# Fitting a helical minibinder to a bacterial methyltransferase

A surface that mixes acidic and nonpolar side chains poses an awkward chemical problem: a binder must cover the greasy patches without stranding charged groups away from water. The site considered here, on a putative methylated DNA-protein cysteine methyltransferase from bacteria, spreads this mixture across helices and loops. Its partner is an 83-residue minibinder.

Every structure and outcome below comes from computation, not from laboratory measurement.

Target sequence: MTTSMGEFRSRVLDLVARIPVGRVMTYGQLALLAGSAGNARQVGFIMQGLAESELPWQRVINAQGAISTYKVGFGETQRALLEAEGVSFDESGRCDLTRLQWWPDREDEQPALL

Starting binder: SEAEETLEEMERLLKEGKDEELFEVALKALVKKIKENPGNLAYAKKLSRYFAKIVMLVEEGTPESKEEAKIYMRKFAALLEKN

Predicted starting complex, target first:
Amino acid sequence: MTTSMGEFRSRVLDLVARIPVGRVMTYGQLALLAGSAGNARQVGFIMQGLAESELPWQRVINAQGAISTYKVGFGETQRALLEAEGVSFDESGRCDLTRLQWWPDREDEQPALL
Amino acid sequence: SEAEETLEEMERLLKEGKDEELFEVALKALVKKIKENPGNLAYAKKLSRYFAKIVMLVEEGTPESKEEAKIYMRKFAALLEKN
């Protein structure tokens, strides 16, 4: 990997490691905050390598508030982990991003609680 | 015990080459234990990591990787037992 890709990966991993219990970030949000807006696909690739890691990979979801599974069983595992953290999913398989999406740039809680 | 029965079934399914059924058995046990132990996130994460390792090794499918998968299946079952 080039130094540029290595730096992007490191920033993504640092952000993921910081997501609080019961909160989530989206792939696009991570790409933006790691310095490459629109690079959500690379974030997805990085996340696929984390299933065996200690990092809270389960806290990263898509922009609809839904789990994007790449293998049978891993989406169900991700959901179970998030539910154990207190995250609820509706009938469409979506969680409430307005309550749950975490924005590390702010000094306090991010946005609009309904 | 329930964990011993789960391990025996996973080992049988591995021997029979029934990978999807193996993953389903392991996944059901994992989800059940996570739900039975709400708030124990370290336990849930460790079960999840062992499951991920089992899937990877079984999908690789070499005789060597299958022997290693059995090691992780035993660790997984021991963790199921521990609660």
């Amino acid at each position: 990997m080039t130094t540029s890709m290595g730096e992007f990966r490191s920033r993504v991993l640092d952000l993921v490691a910081r997501i609080p219990v019961g909160r989530v970030m989206t792939y696009g949000q991570l790409a933006l905050l790691a310095g490459s807006a629109g690079n959500a696909r690379q974030v997805g690739f990085i996340m696929q390598g984390l299933a065996e890691s200690e990092l809270p990979w389960q806290r990263v979801i898509n922009a609809q508030g839904a789990i994007s599974t790449y293998k049978v069983g891993f989406g169900e595992t991700q959901r179970a982990l998030l539910e154990a953290e207190g995250v609820s999913f509706d009938e469409s398989g979506r969680c409430d991003l307005t309550r749950l999406q975490w924005w590390p740039d702010r000094e306090d809680e991010q946005p609009a609680l309904l | 015990s329930e964990a011993e029965e789960t391990l025996e079934e996973m080992e049988r399914l591995l021997k029979e080459g029934k990978d999807e059924e193996l993953f389903e058995v392991a996944l059901k046990a994992l989800v059940k234990k996570i739900k039975e132990n709400p708030g124990n996130l370290a336990y849930a994460k460790k079960l999840s990591r062992y499951f991920a390792k089992i899937v990877m090794l079984v999908e690789e499918g070499t005789p060597e990787s299958k022997e290693e998968a059995k090691i992780y299946m035993r660790k997984f079952a021991a963790l199921l037992e521990k609660n």

Each candidate is built from the incumbent, the best design so far, and compared with it. Substitutions are always in the binder.

## 1. Ala44Asn, Lys45Met, Met56Arg

On binder helix 3, Ala44 grazes target Leu81, Lys45 hydrogen-bonds to target Gln58 and the Leu55 backbone, and Met56 rests against target Glu52. With these three substitutions present, the binder's hold is predicted to loosen greatly. No reliable pose emerges. Methionine cannot make lysine's hydrogen bonds, which may contribute.

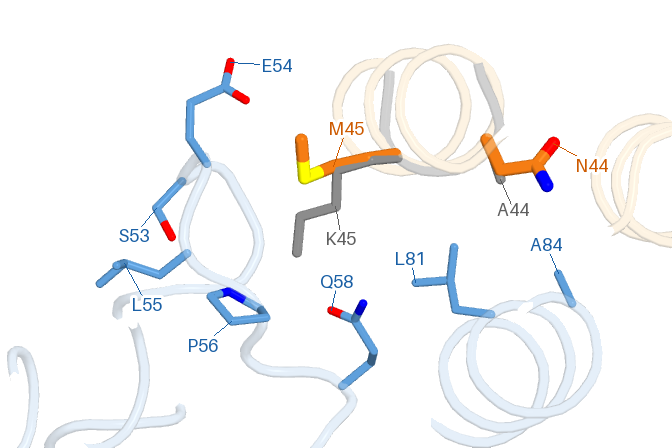
Lys45Met and Ala44Asn laid onto the incumbent's pose, with old side chains gray, new ones orange, and target residues including Leu55, Gln58 and Leu81 blue. Here and below, any dashes link polar atoms that lie close in one sampled model; the description keeps to bonds found in a majority of the models.

## 2. Val31Tyr, Lys53His, Met56Lys

Val31, on helix 2, just reaches target Ala80, while Lys53 brushes target Glu52 and Met56 lies against it. Our model suggests that this combination severely hinders recognition of the target. The binder's placement is uncertain, so crowding by the much larger tyrosine is only one possible cause.

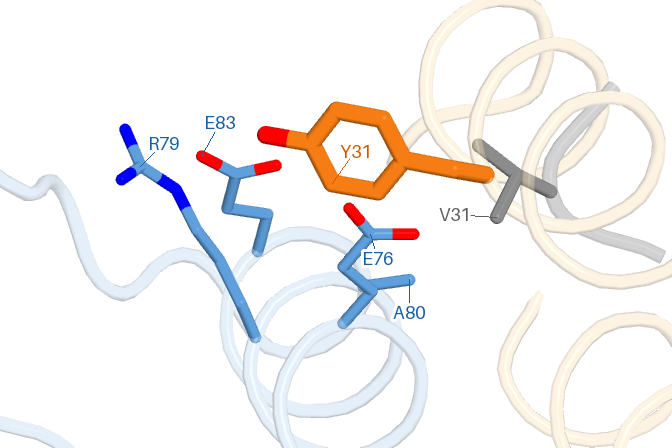
Val31Tyr near target Glu76, Arg79 and Ala80.

## 3. Leu41Met, Phe51Ile, Lys53Asn

Along helix 3, Leu41 nestles among target Val21, Ala84 and Glu85, Phe51 covers target Gly73, and Lys53 skims target Glu52. Applied together, the substitutions are predicted to be highly detrimental to binding. Their contacts cannot be assigned. A flat ring may cover glycine's exposed backbone better than branched isoleucine does.

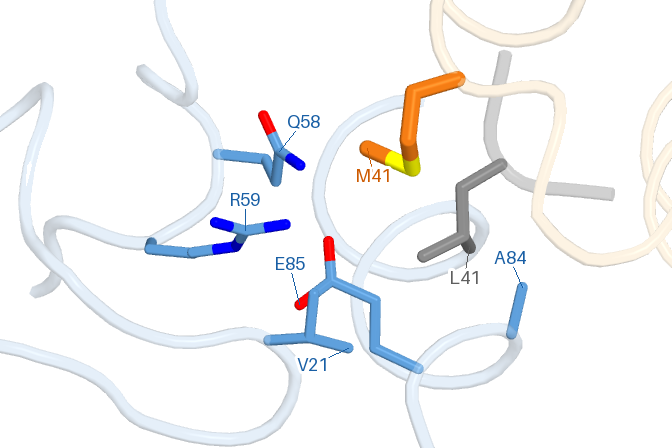
Leu41Met beside target Val21, Ala84 and Glu85.

## 4. Leu27Tyr

Leu27, on helix 2, sits against target Gly73 and Glu76. Computed binding places Leu27Tyr far below the incumbent. Although there is no trustworthy pose, a lone substitution makes the source of the loss clear. The space beside this target loop probably suits a compact aliphatic group better than a long ring with a polar tip.

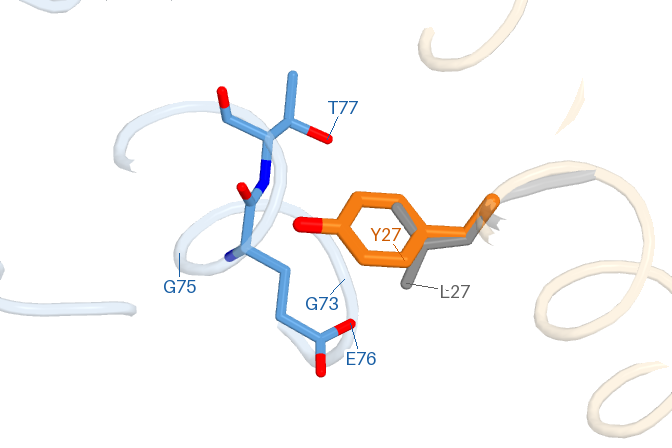
Leu27Tyr laid onto the incumbent's pose, near target Gly73, Glu76 and Thr77.

## 5. Ile34Val, Leu41Val, Arg49His

Ile34, on helix 2, meets target Ala80, and Leu41 fills the patch around target Val21. Arg49 leans on target Glu52 and forms a salt bridge with target Glu54. For this trio, predicted binding is lower, and the pose is unresolved. All three side chains get shorter, so they may fail to reach their partners.

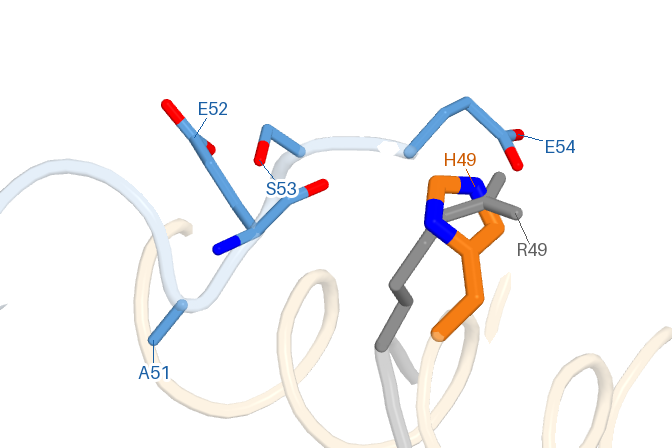
Arg49His beside target Glu52 and Glu54.

## 6. Leu41Met, Arg49Tyr, Glu59Leu

Leu41 contacts the target's Val21 patch, while Arg49 and Glu59, farther along helix 3, pair with target Glu54 and Lys71 respectively. When these substitutions are applied, binding is expected to weaken sharply. No dependable structure shows why, although neither tyrosine nor leucine has the charge to keep a salt bridge.

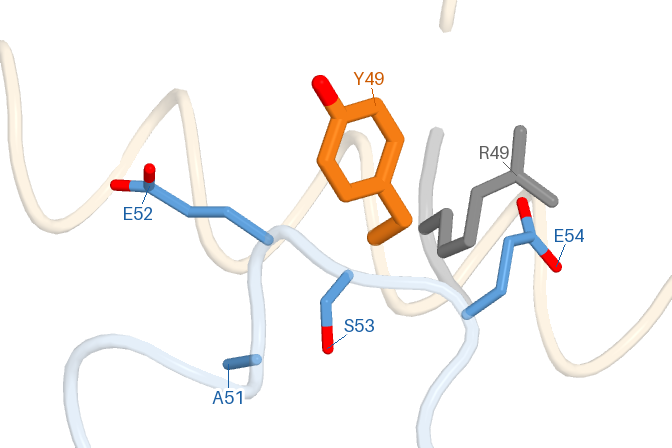
Arg49Tyr alongside target Ala51 through Glu54.

## 7. Leu41Tyr, Lys45Leu, Ser48Leu

These positions follow one face of helix 3: Leu41 by target Val21, Lys45 bonded to target Leu55 and Gln58, and Ser48 against target Leu81. Provided all three substitutions are present, the modelled hold loosens greatly. With no settled pose, lost hydrogen bonds at 45 and excess bulk at 48 both remain plausible causes.

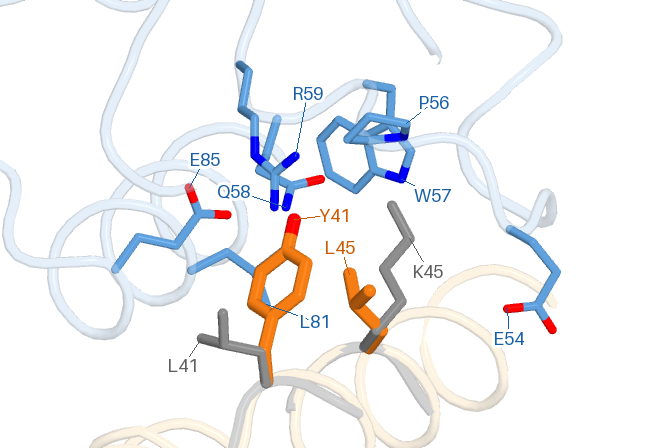
Lys45Leu and Leu41Tyr laid onto the incumbent's pose, near target Gln58, Leu81 and Glu85.

## 8. Val55Phe

Val55, on helix 3, touches target Phe74. Our model suggests that Val55Phe hinders recognition, and it offers no firm placement. Two aromatic rings can pair well, but only with room to align, and the space that holds valine may be too tight for that.

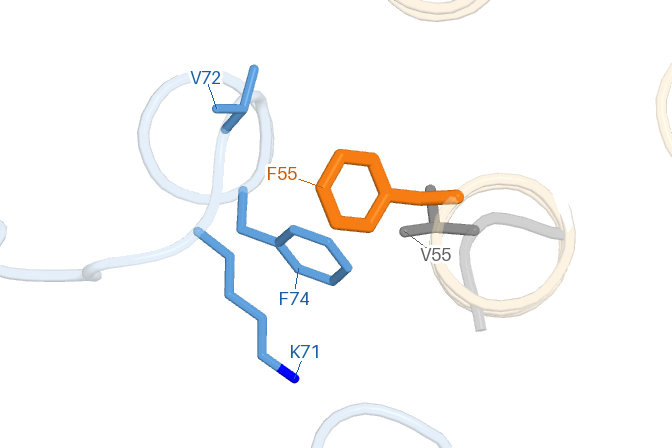
Val55Phe near target Lys71, Val72 and Phe74.

## 9. Leu41Met, Ala44Met, Ala52Gly

Leu41 occupies the target's Val21 patch, Ala44 lightly meets target Leu81, and Ala52 tucks against target Ala51 and Phe74. This set is predicted to be strongly detrimental to binding, leaving the starting design as incumbent. The new contacts are unknown. Glycine removes a packing methyl group and tends to destabilize helices, which could be part of the cost.

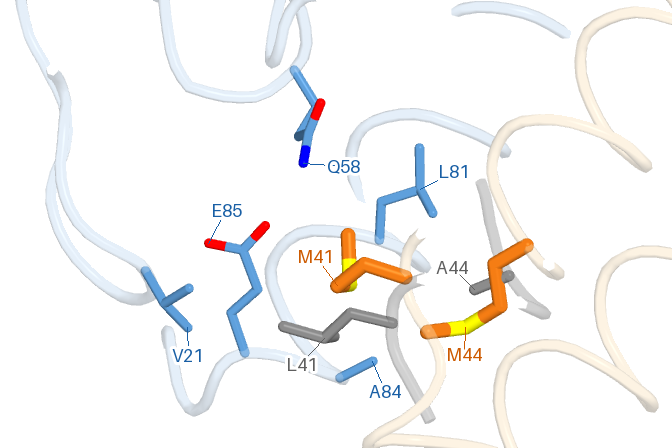
Leu41Met and Ala44Met near target Val21, Leu81 and Ala84.

## 10. Val31Ile

Val31 makes only glancing contact with target Ala80. The calculation places Val31Ile far above the incumbent, and the substitution is carried forward.

Ile31 now presses against target Glu76. Elsewhere, binder Leu30 gains contact with target Thr77, and binder Arg49 hydrogen-bonds to the backbone of target Glu52. Isoleucine keeps valine's branched shape and adds a single carbon. That probably fills a small gap and helps both helices settle onto the target.

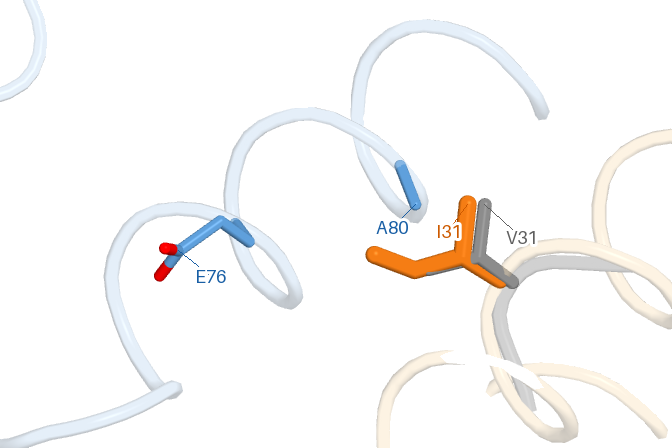
Val31Ile with target Glu76 and Ala80.

## 11. Ile34Phe, Ala44Met, Ala52Asn

In the new incumbent, Ile34 rests on target Ala80, Ala44 grazes target Leu81, and Ala52 touches target Ala51, Glu52 and Phe74. For this combination, computed binding is much lower, with no convincing pose. Burying asparagine's polar amide could be costly, as could the added bulk at the other two positions.

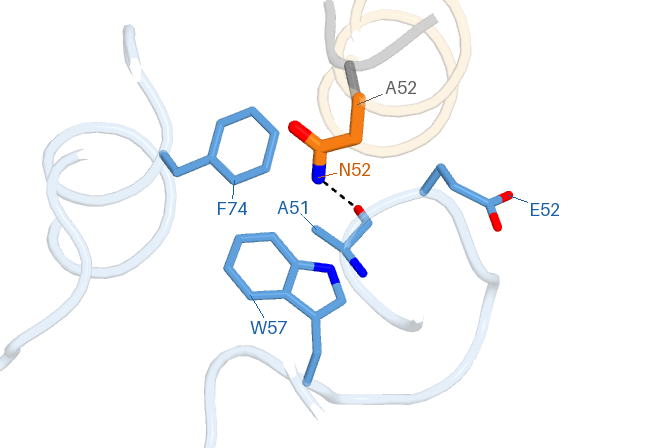
Ala52Asn among target Ala51, Glu52, Trp57 and Phe74.

## 12. Ile34Val, Leu41Met, Lys53Arg

Ile34 and Leu41 cover target Ala80 and the Val21 patch, while Lys53 now has a salt bridge to target Glu52. When these substitutions are applied, binding is expected to weaken greatly. There are no reliable contacts to explain it. Each exchange is chemically conservative, a reminder that similar side chains need not fit alike.

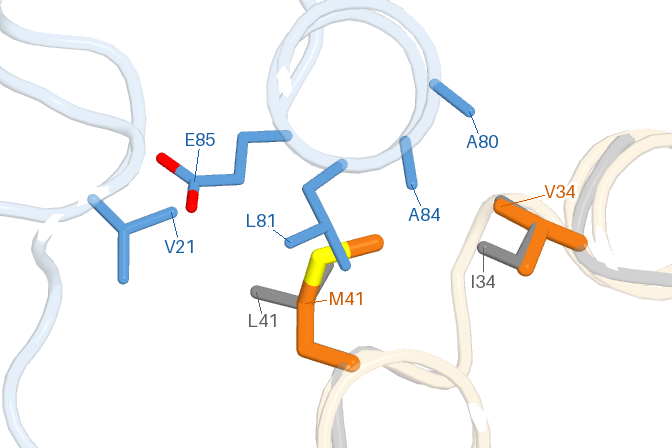
Leu41Met and Ile34Val laid onto the incumbent's pose, near target Val21, Ala80 and Ala84.

## 13. Lys45Gln, Ser48Ala, Glu59Lys

Lys45 lies against target Glu54 and hydrogen-bonds to target Gln58 and the Leu55 backbone. Ser48 touches target Leu81, and Glu59 pairs with target Lys71. With these substitutions present, the binder's hold is predicted to tighten, and all three enter the incumbent.

Gln45 keeps the bond to target Gln58, and Ala48 still meets target Leu81. Lys59 has no steady partner, and binder Arg49 loses its backbone hydrogen bond. The gain thus comes despite lost polar contacts. Alanine may suit both the helix and its nonpolar neighbor better than serine, but its share cannot be separated.

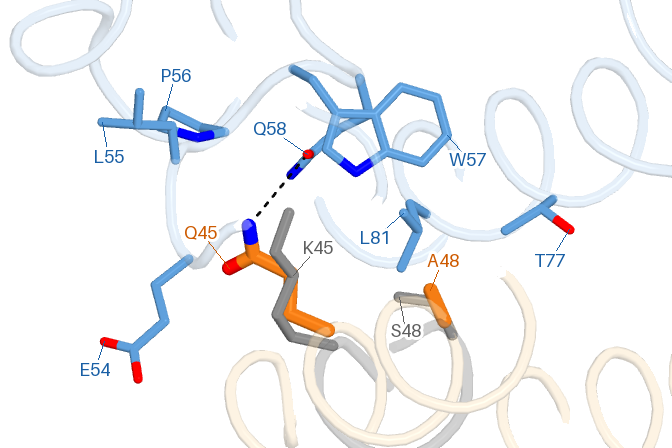
Lys45Gln and Ser48Ala near target Leu55, Gln58 and Leu81.

## 14. Ile31Val, Ile34Phe, Ala48Asp

Ile31, Ile34 and Ala48 contact target Glu76, Ala80 and Leu81 respectively. Our model suggests that these substitutions badly hinder recognition, leaving the pose undetermined. Returning to valine undoes an earlier gain, and aspartate probably adds a penalty by putting a charge against nonpolar surface.

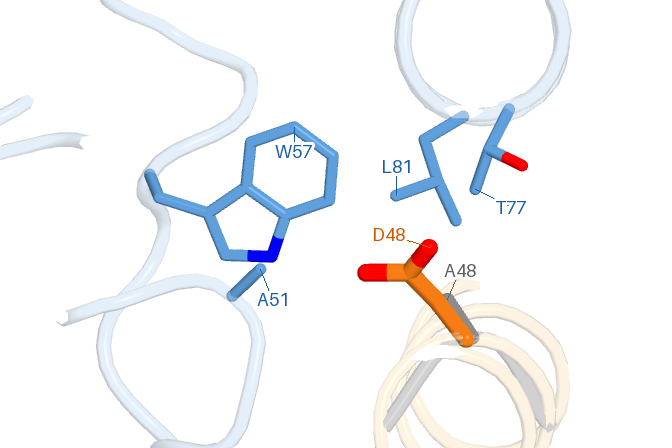
Ala48Asp laid onto the incumbent's pose, near target Trp57, Thr77 and Leu81.

## 15. Glu20Thr, Leu41Phe, Lys53Arg

Glu20, on helix 2, scarcely reaches target Val72. Leu41 meets target Val21, Ala84 and Glu85, and Lys53 pairs with target Glu52. Applied to this binder, the set is predicted to be roughly neutral for binding, so it is not kept.

Thr20 makes no lasting contact, and Phe41 retains target Val21 and Glu85 but not Ala84. Arg53 keeps the salt bridge and adds a hydrogen bond to target Glu52's backbone. Binder Ile34 reaches target Leu81, and binder Gln45 bonds to the target's Leu55 backbone. Extra contacts evidently need not improve a prediction.

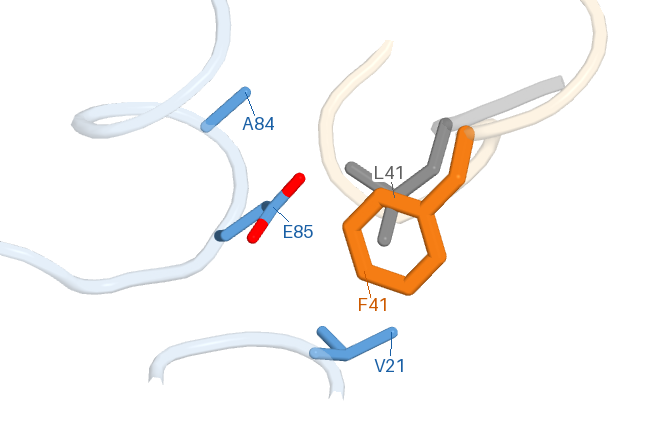
Leu41Phe with target Val21, Ala84 and Glu85.

## 16. Ala52Phe, Met56Arg, Lys59Glu

Ala52 sits by target Ala51, Glu52 and Phe74, Met56 leans on target Glu52, and Lys59 has no regular partner. Computed binding places this candidate above the incumbent, which it replaces.

Phe52 spreads across target Ala51, Trp57, Gly73, Phe74 and Thr77. Arg56 adds a salt bridge to target Glu52, while the restored Glu59 merely brushes target Val72. Binder Ile34 takes over from Ala48 in touching target Leu81, and binder Phe51 and Val55 lose contact with target Phe74. The ring plausibly fills a hollow that alanine left open, with arginine complementing the acid beside it. Met56Arg also appeared in candidate 1, so it does not guarantee a gain.

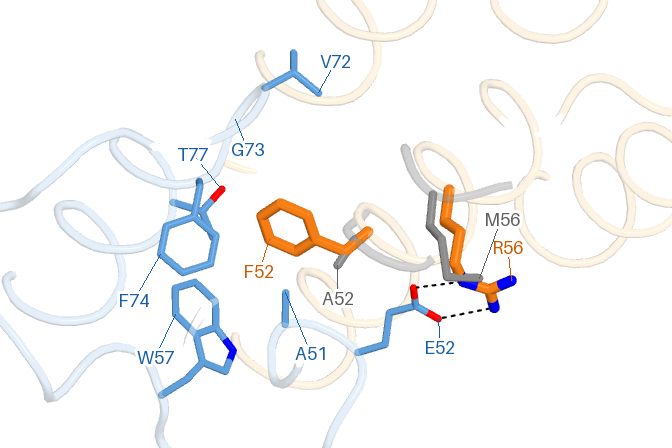
Ala52Phe and Met56Arg with target Glu52, Trp57, Phe74 and Thr77.

## 17. Pro38Tyr

Pro38, in the loop between helices 2 and 3, lightly touches target Ala84. For Pro38Tyr, predicted binding is about steady, and the incumbent stays. Tyr38 lies against target Glu83 and Ala84, but this contact at the rim may be too exposed to add much.

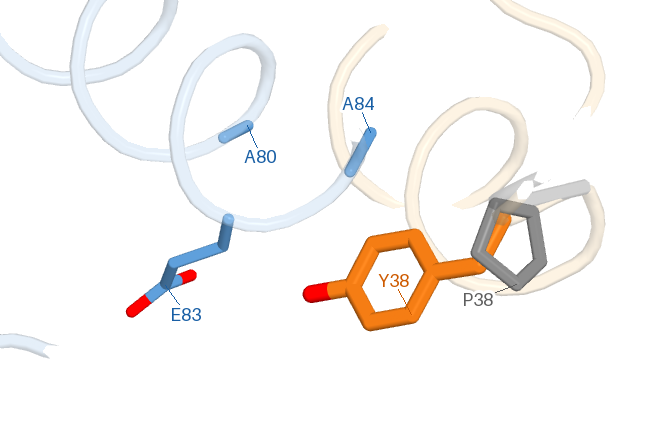
Pro38Tyr near target Ala80, Glu83 and Ala84.

## What the predictions favor

The best design overall is candidate 16, with a confidently modelled interface and predicted binding far better than the start's. It carries Val31Ile, Lys45Gln, Ser48Ala, Ala52Phe and Met56Arg.

Final binder: SEAEETLEEMERLLKEGKDEELFEVALKALIKKIKENPGNLAYAQKLARYFFKIVRLVEEGTPESKEEAKIYMRKFAALLEKN

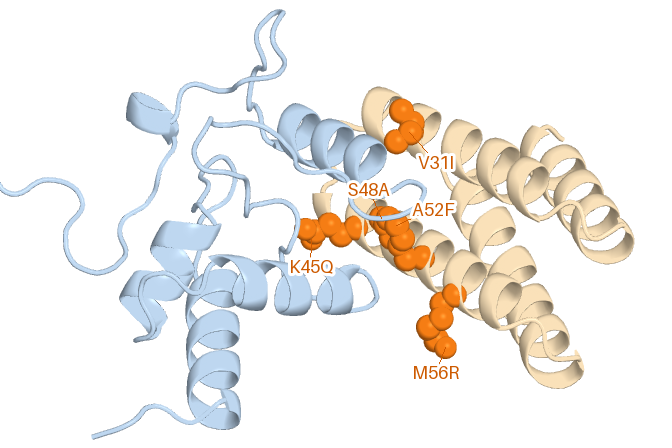
The final complex, with the target pale blue, the binder pale orange, and side chains that differ from the start as orange spheres.

On binder helix 2, the predictions favor closely fitted aliphatic side chains. Leu27, Leu30, Ile31 and Ile34 cover the target from Gly73 to Leu81, with binder Phe23 alongside on target Val72. Isoleucine at 31 is the only gain traced to a single substitution.

On helix 3, they favor leucine at 41, though phenylalanine appears tolerated, and a hydrogen-bonding side chain at 45 for target Gln58. A small residue fits at 48, and aromatic rings at 51 and 52 cover the surface around target Gly73 and Trp57. Long, basic side chains at 49, 53 and 56 face the acidic loop around target Glu52. These preferences come from grouped substitutions and are less certain.

The clearest things to avoid are tyrosine at 27 and phenylalanine at 55. More tentatively, the predictions disfavor resizing 34, enlarging 44, making 45 nonpolar, putting bulk or negative charge at 48, removing the charge at 49, and placing glycine or asparagine at 52.